The binder covers a largely helical surface of small ribosomal subunit protein bS20, formed by two helices, the loop that follows the first of them and the C-terminus. Small nonpolar side chains lie here among arginines, lysines and glutamates. The binder is an antibody Fv, with residues numbered sequentially along each chain. Every structure and effect described here is computed, not measured, and rests on how favorable a modelled interface appears.

The target sequence is: MANIKSQLKRIKTNRKATERNKAVKSEVKTAVRRFREAAAEGNGEKVTEALKVASKKLDKAVSKGVIHQNQAANKKSAMAKKAASL

The starting design is: VH: EVQLVESGGGLVKPGGSLRLSCAASGFTFSDKDMNWVRQAPGKGLEWVGRIRSKDDDSPTDYAAPVKGRFTISRDDSKNTLYLQMNSLKSEDTAVYYCTTMFLEEDSLELKDYWGQGTLVTVSS VL: QSVLTQPPSVSGAPGQRVTISCTGSSSNIGGGNPVYWYQQLPGTAPKLIIYGKNNRPSGVPDRFSASKSGPSASLAITGLQAEDEADYYCQSLDTSVGDTYVFGTGTKVTVL

The predicted pose of the binder on its target:
């Protein structure tokens, strides 16, 4: 039978990591949403700033292992293309 | 395919009530702000009100002529937008549209979507 | 209650340029709020044709353009065609009594 203390410590550590990952994902979701709102207004200045913020949050999420590098790259590329068209 | 379908319009007497529905499909309804826009026969467009997305806790805003008489609500589990109209007046006679506008997820192109409209006639 | 004022009608011959003014106030267009333009063909729901300063959704011809200055906005249609005969509305956010939207009074474009 596995060591109960070791199993309980592992469960507690996993919950802490899960809560940090939720916060990082939420920051990305909020930053991407603000980019989409600025783009829907057609405001080039707001879009440029929102792109910068969202790109930083996506890069941070990759470095923390919260999202896959390809997912972040695809989102950044799509947002940059949209920003350039405005 | 995005679709918005209004229903519940009809003839009602002044002072009466009516509830309109808008069935939504083809997009993530809970993520979007939804609007009601009306157009009296032969007249221009008039914004009625808005309910914001679930992420914003769905607050509502109304045009002055309907504030206090009309209530916008949403049921995100049924992908349905509602307009409760109370104390109806003859000037509320119009085609009522539900509408939304957002960036398409893949293309990031801005698209607006409108239903076909439902006619409300307020007459003695 | 706030309103955006548009001329009731404008007209032009095929190939000509027409413009539609949209005059607001400091609580809407003049406050830097976004401006939207809609086309409504007879018997149909409106369709977005311009947003922001001069952005066209996919599928809208480049002969449609817009500008804004202070409390006013303008829609221009160049190379006027028969299918452009429709009603046109501007719209902006108005912050005078909370966050509400306001449409313009509407302009009928007639192609001669």
């Amino acid at each position: 039978m596995a060591n109960i203390k070791s199993q309980l410590k592992r469960i507690k550590t996993n919950r802490k990591a899960t809560e940090r990952n939720k916060a990082v994902k939420s920051e990305v979701k909020t930053a991407v949403r603000r980019f989409r709102e600025a783009a829907a207004e057609g405001n080039g200045e707001k879009v440029t700033e929102a792109l910068k913020v969202a790109s930083k949050k996506l890069d941070k999420a990759v470095s923390k292992g919260v999202i896959h590098q390809n997912q972040a790259a695809n989102k950044k590329s799509a947002m940059a293309k949209k920003a350039a068209s405005l | 395919e995005v679709q918005l379908v209004e229903s519940g319009g009809g003839l009602v007497k002044p002072g009466g009530s009516l509830r309109l529905s808008c069935a939504a499909s083809g997009f993530t309804f809970s993520d979007k702000d939804m609007n009601w826009v009306r157009q009296a026969p032969g007249k221009g467009l008039e914004w009625v009100g808005r309910i914001r997305s679930k992420d914003d806790d769905s607050p509502t805003d109304y045009a002055a002529p309907v504030k206090g008489r009309f209530t916008i609500s949403r049921d995100d589990s049924k992908n349905t937008l509602y307009l409760q109209m109370n104390s109806l007046k003859s000037e509320d006679t119009a085609v009522y549209y539900c509408t939304t506008m957002f960036l398409e997820e893949d293309s990031l192109e801005l698209k607006d979507y409108w239903g076909q409209g439902t006619l409300v006639t307020v007459s003695s | 209650q706030s309103v955006l004022t548009q001329p009731p009608s404008v007209s032009g011959a095929p190939g000509q340029r027409v413009t539609i003014s949209c005059t607001g106030s400091s609580s809407n267009i003049g406050g830097g709020n976004p401006v939207y333009w809609y086309q409504q063909l007879p018997g149909t729901a409106p369709k977005l044709i311009i947003y922001g300063k001069n952005n066209r959704p996919s599928g809208v011809p480049d002969r449609f353009s817009a500008s804004k200055s202070g409390p006013s906005a303008s829609l221009a249609i160049t190379g006027l065609q028969a299918e452009d005969e429709a009603d046109y509305y501007c719209q902006s956010l108005d912050t005078s009594v909370g966050d509400t939207y306001v449409f313009g009074t509407g302009t009928k474009v007639t192609v001669l």

Binder residues are marked heavy or light, and all others belong to the target. At the start, three CDR-H3 leucines rest on the helices: heavy L103 on R36 and A39, heavy L108 on A78, M79 and K82, and heavy L110 on A40. Heavy D56 forms a salt bridge with R33, while light P34, Y36, Y51 and N55 cover the target's A40 to G42, K82 and L86. Each variant is built on and compared with the reference, the best design so far, which is initially the starting design.

With heavy L108I in place, the binder is predicted to fall far below the reference. The leucine lies against the target's A78, M79 and K82 and makes a backbone hydrogen bond to K82, whereas the variant cannot be placed on the target with confidence. Isoleucine is equally hydrophobic but branches nearer the backbone, which suggests that shape matters here.

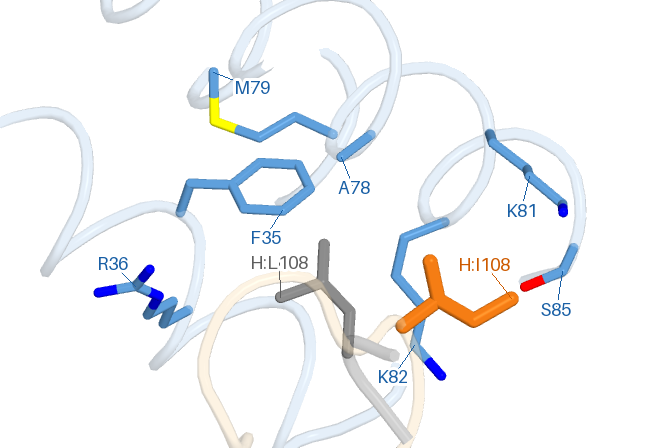
Heavy L108I is laid onto the reference pose near the target's A78, M79 and K82, with the old side chain gray, the new one orange and target residues blue. Throughout, dashed lines are the polar contacts of just the one model drawn; the description keeps to bonds found in a majority of the models.

The binder bearing heavy L103D is expected to underperform the reference by a wide margin. Its pose is uncertain. Aspartate might seem a natural partner for the target's R36, but the leucine's contact with R36 and A39 is one of packing, which a short, charged side chain probably cannot replace.

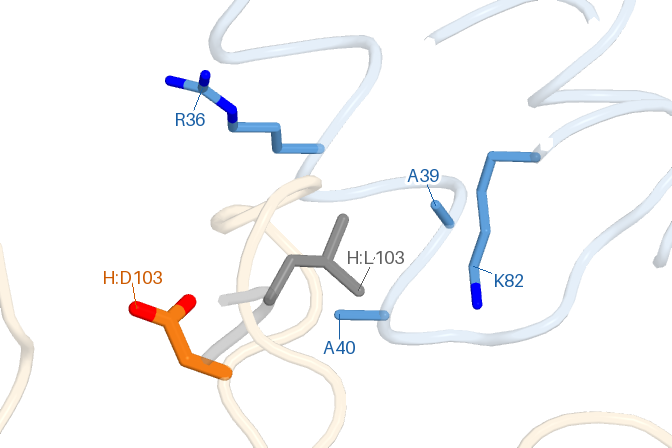
Heavy L103D is laid onto the reference pose beside the target's R36 and A39.

Our model estimates that heavy L103G and heavy E109R together greatly diminish binding. No reliable pose emerges. Glycine removes the side chain that covers the target's R36 and A39, and arginine brings positive charge to a position that grazes K82. Either could be responsible.

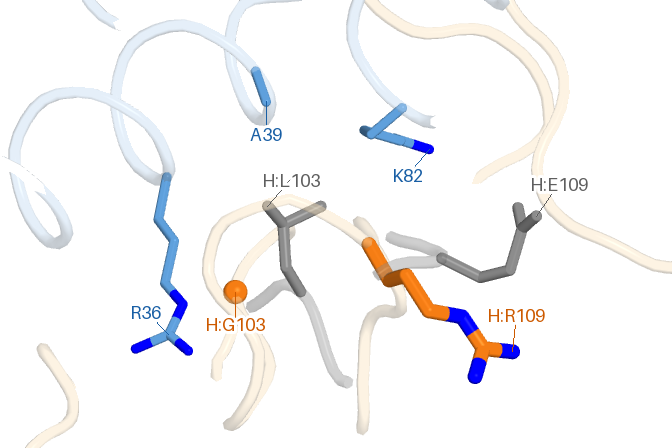
Heavy L103G and E109R are laid onto the reference pose near the target's R36, A39 and K82.

With heavy L103F and light G52I in place, the binder is predicted to underperform the reference. Phenylalanine keeps a hydrophobic group for the target's R36 and A39 but is larger and flatter than leucine, while isoleucine adds bulk where light G52 only brushes E41 and G42. Crowding at either site is plausible, although the pose is too uncertain to show it.

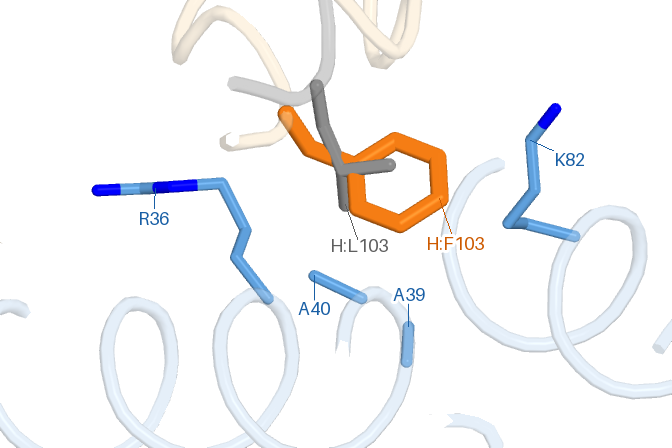
Heavy L103F is shown with the target's R36, A39, A40 and K82.

The binder bearing light T95N is expected to outperform the reference. Neither threonine nor asparagine at this CDR-L3 position keeps a steady contact with the target, so the contacts do not explain the gain. This variant becomes the reference.

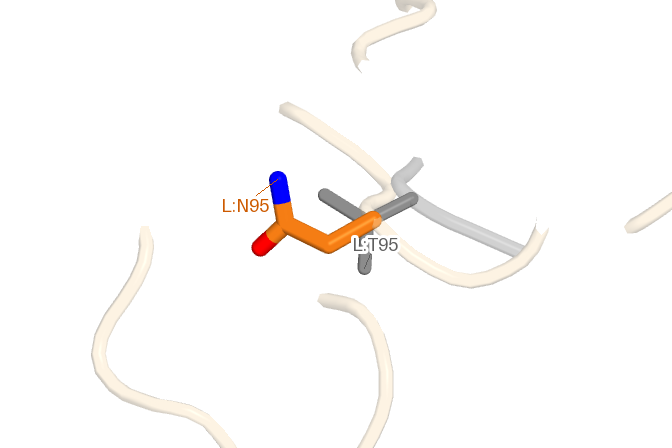
Light T95N is shown, with no target residue close enough to draw.

Our model estimates that heavy K32Q and heavy S58T together boost binding. These positions, in CDR-H1 and CDR-H2, have no lasting target contact before or after, although heavy L108 recovers the packing on M79 seen in the starting design. Removing a lysine might suit a target so rich in basic residues, but neither mutation can be credited alone. Both are carried forward.

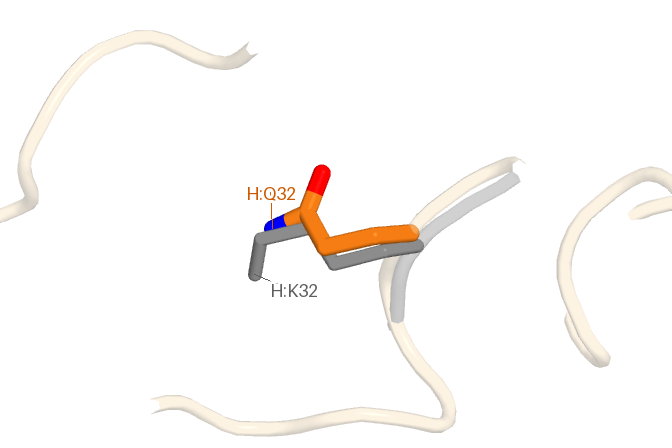
Heavy K32Q is shown, with no target residue near enough to appear.

With heavy D56S and heavy T58S in place, the binder is predicted to match the reference. The aspartate pairs with the target's R33 but also sits near the like-charged E37, and serine merely grazes R33. Losing an attraction and a repulsion together may roughly balance. Heavy position 58 stays out of steady contact on returning to serine, and the reference is unchanged.

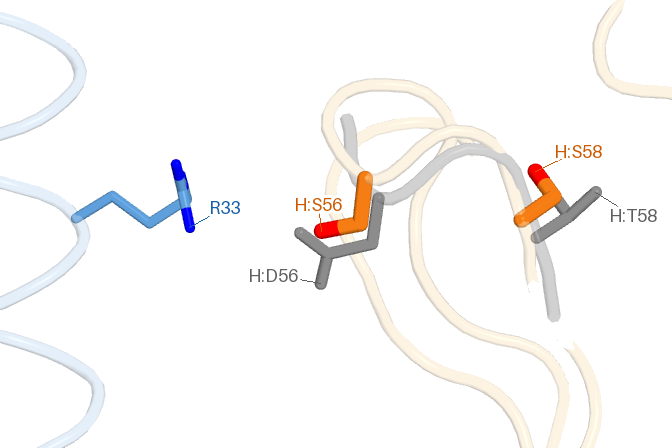
Heavy D56S and T58S are shown with the target's R33.

The binder bearing light Y36R and light G52S is expected to do far worse than the reference. It has no dependable pose. The tyrosine hydrogen-bonds to the backbone of the target's A40, a bond that flexible, charged arginine may not reproduce, and serine adds a side chain next to E41 and G42. The two effects cannot be separated.

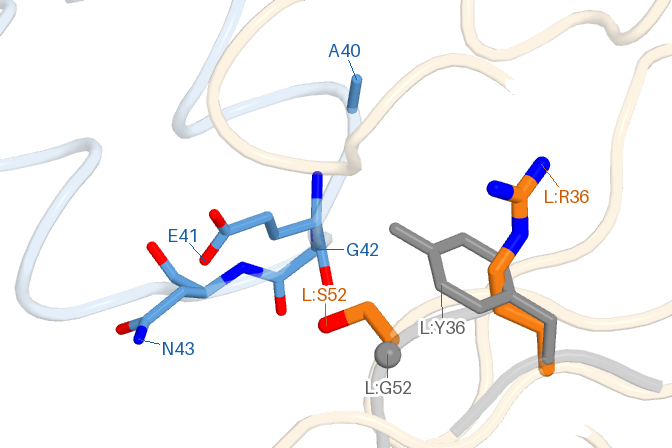
Light Y36R and G52S are laid onto the reference pose beside the target's A40 to N43.

Our model estimates that light Y51T sharply diminishes binding. This framework tyrosine lies against the target's G42 and L86 and hydrogen-bonds to K82. Threonine retains a hydroxyl but lacks the ring and its reach, which may be why the variant finds no settled position.

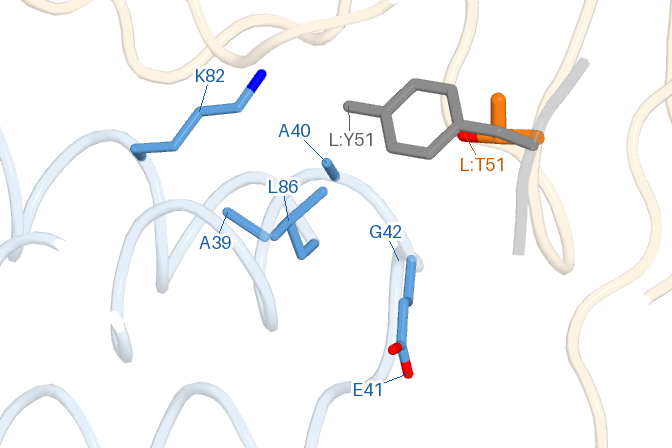
Light Y51T is laid onto the reference pose near the target's G42, K82 and L86.

With heavy L103V and light N95P in place, the binder is predicted to underperform the reference badly. The pose becomes unreliable. Heavy L103 in this reference makes a backbone hydrogen bond to the target's R36 as well as packing on R36 and A39, and the shorter, β-branched valine may fit less well. Light N95 has no steady target contact, but proline could distort its loop, so the cause remains open.

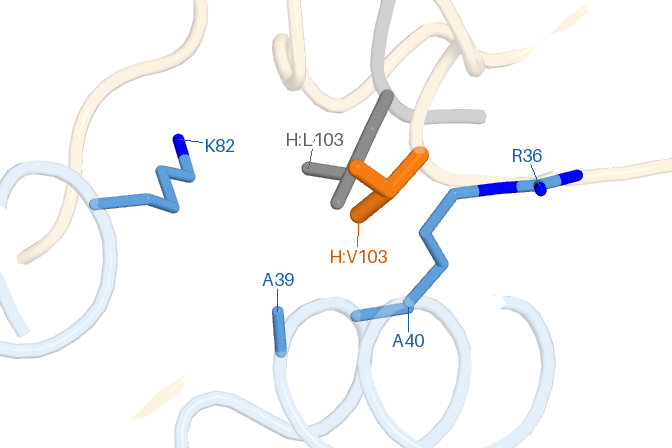
Heavy L103V is shown with the target's R36, A39, A40 and K82.

The binder bearing heavy L108I and light Y51H is expected to fall well short of the reference. Both original residues engage the target's K82, and the variant cannot be confidently positioned. Histidine offers a smaller, more polar ring to G42 and L86, but heavy L108I already causes a large predicted loss alone, so little is learned about the histidine.

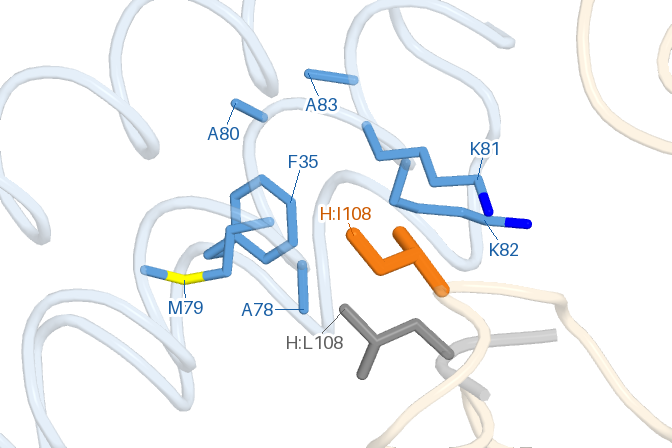
Heavy L108I is laid onto the reference pose near the target's F35 and A78 to A83.

Our model estimates that light Y51D greatly weakens binding. Again no trustworthy pose results. Aspartate could in principle pair with the target's K82, but like threonine it is short and cannot cover G42 and L86. Together, these two variants suggest a need for tyrosine's size as well as its polar tip.

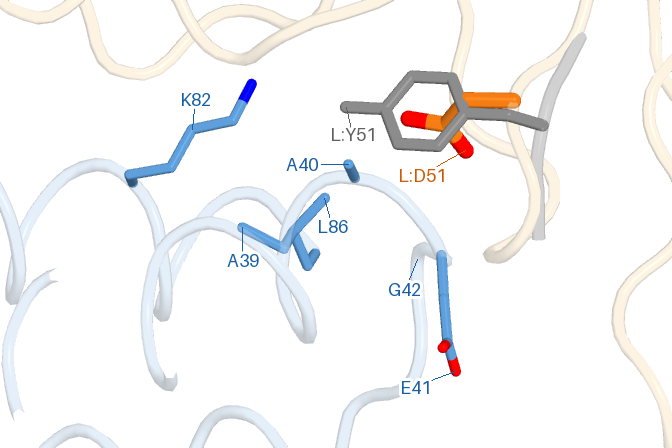
Light Y51D is laid onto the reference pose near the target's G42, K82 and L86.

With heavy L110F in place, the binder is predicted to perform far below the reference. The leucine rests on the target's A40, whereas the variant has no well-defined placement. The space over this alanine may be too tight for an aromatic ring.

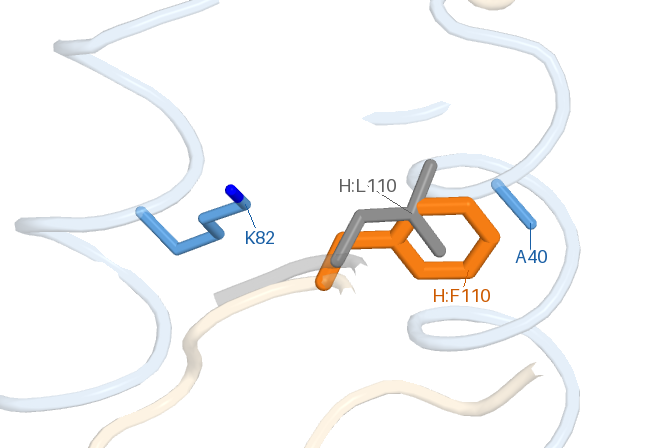
Heavy L110F is shown with the target's A40 and K82.

The binder bearing heavy L108P and light N33H is expected to underperform the reference severely. Its pose is unresolved. Proline constrains the backbone where leucine hydrogen-bonds to the target's K82 and, like isoleucine, changes the shape presented to A78 and M79. That is a plausible cause, but the histidine may contribute, even though light N33 has no steady target contact in this reference.

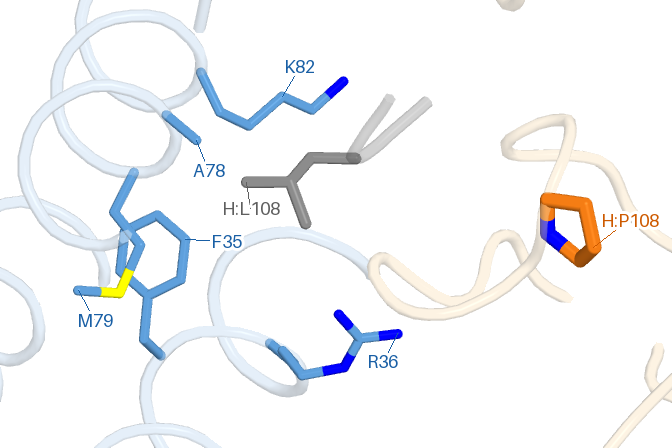
Heavy L108P is laid onto the reference pose near the target's A78, M79 and K82.

Our model estimates that heavy D57G and light P34V together greatly boost binding. Light P34 packs on the target's E41, whereas the valine packs on G42 and L86 and forms a backbone-to-backbone hydrogen bond with G42. Unlike proline, valine has an amide hydrogen to donate, which may suit this loop. The whole pose also shifts: heavy R52 gains a salt bridge with E41 while approaching the like-charged K46, heavy D56 exchanges R33 for R34, and light Y51 leaves G42. Heavy position 57 makes no steady contact with either side chain, but glycine could loosen CDR-H2, so the gain belongs to the pair. This variant becomes the reference.

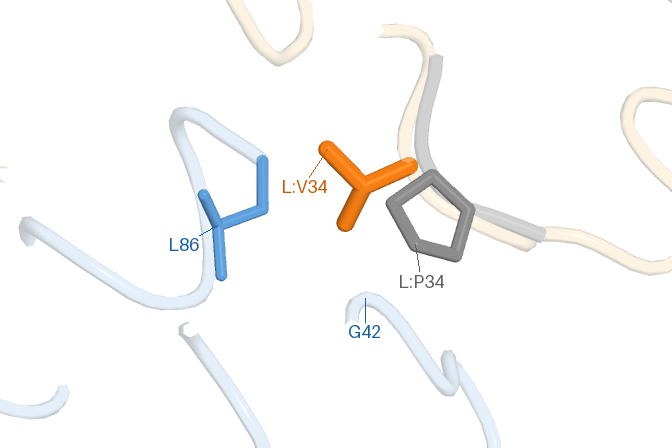
Light P34V is shown beside the target's G42 and L86, with the old binder laid onto the new pose.

With heavy D33T and heavy D55A in place, the binder is predicted to perform like the reference. In the shifted pose heavy D55 forms a salt bridge with the target's R33, whereas alanine only skims R34. Heavy position 33 has no steady contact either way, and light Y101 gains packing on E41. The bridge appears dispensable, or its loss is offset, and neither mutation is kept.

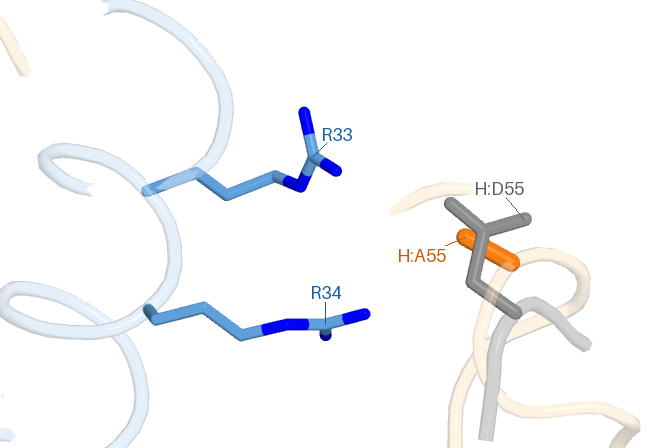
Heavy D55A is shown with the target's R33 and R34.

The binder bearing heavy R52A and light D99E is expected to be far poorer than the reference. No confident placement remains. Alanine removes the salt bridge with the target's E41, along with the unfavorable approach to K46, while glutamate lengthens an acidic side chain already close to E41. Both mutations could worsen the charge balance around E41, and neither is isolated.

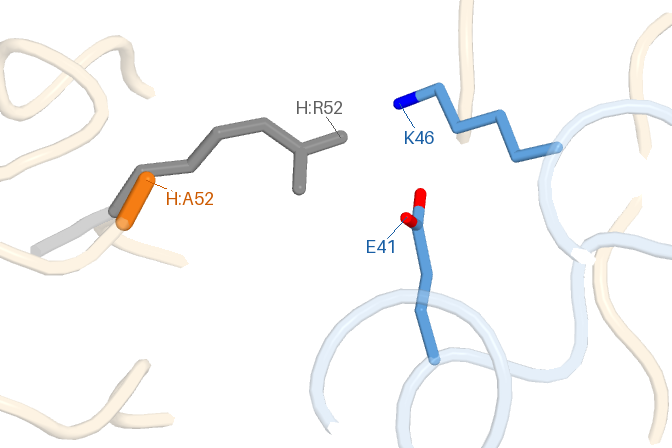
Heavy R52A is laid onto the reference pose near the target's E41 and K46.

The best design overall carries heavy K32Q, D57G and S58T with light P34V and T95N. It is predicted to bind far better than the starting design, and its interface is modelled with confidence.

Its sequence is: VH: EVQLVESGGGLVKPGGSLRLSCAASGFTFSDQDMNWVRQAPGKGLEWVGRIRSKDDGTPTDYAAPVKGRFTISRDDSKNTLYLQMNSLKSEDTAVYYCTTMFLEEDSLELKDYWGQGTLVTVSS VL: QSVLTQPPSVSGAPGQRVTISCTGSSSNIGGGNVVYWYQQLPGTAPKLIIYGKNNRPSGVPDRFSASKSGPSASLAITGLQAEDEADYYCQSLDNSVGDTYVFGTGTKVTVL

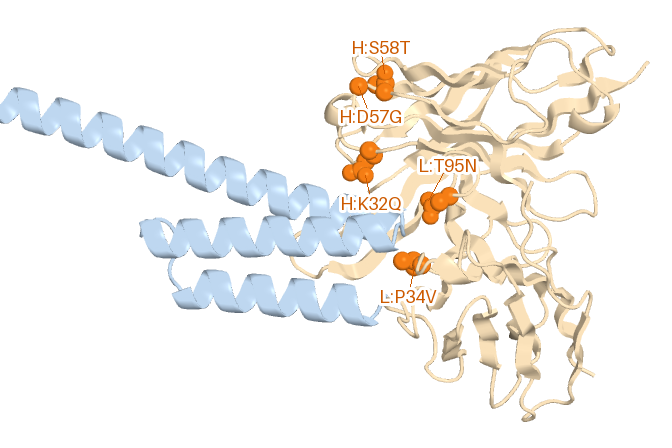
The final complex is shown with the target pale blue, the binder pale orange and the side chains that differ from the start as orange spheres.

On this target, the predictions favor leucine at heavy 103, 108 and 110, covering R36, the patch formed by A78, M79 and K82, and A40. They favor tyrosine at light 51, where it reaches both K82 and L86. With less certainty, because the evidence comes from paired mutations, they favor tyrosine at light 36 and valine at light 34 against the backbone around G42, glycine at light 52 and heavy 57, and arginine at heavy 52 opposite E41. In the final model, light N33, K53, N55 and K68 add hydrogen bonds to the target's backbone at G44 and from A84 to L86, suggesting that polar groups suit this edge.

The acidic residues facing the target's R33 appear more negotiable. What the predictions disfavor is trading packing for a charge that merely looks complementary, shortening light Y51, or reshaping the CDR-H3 leucines, even with another hydrophobic residue.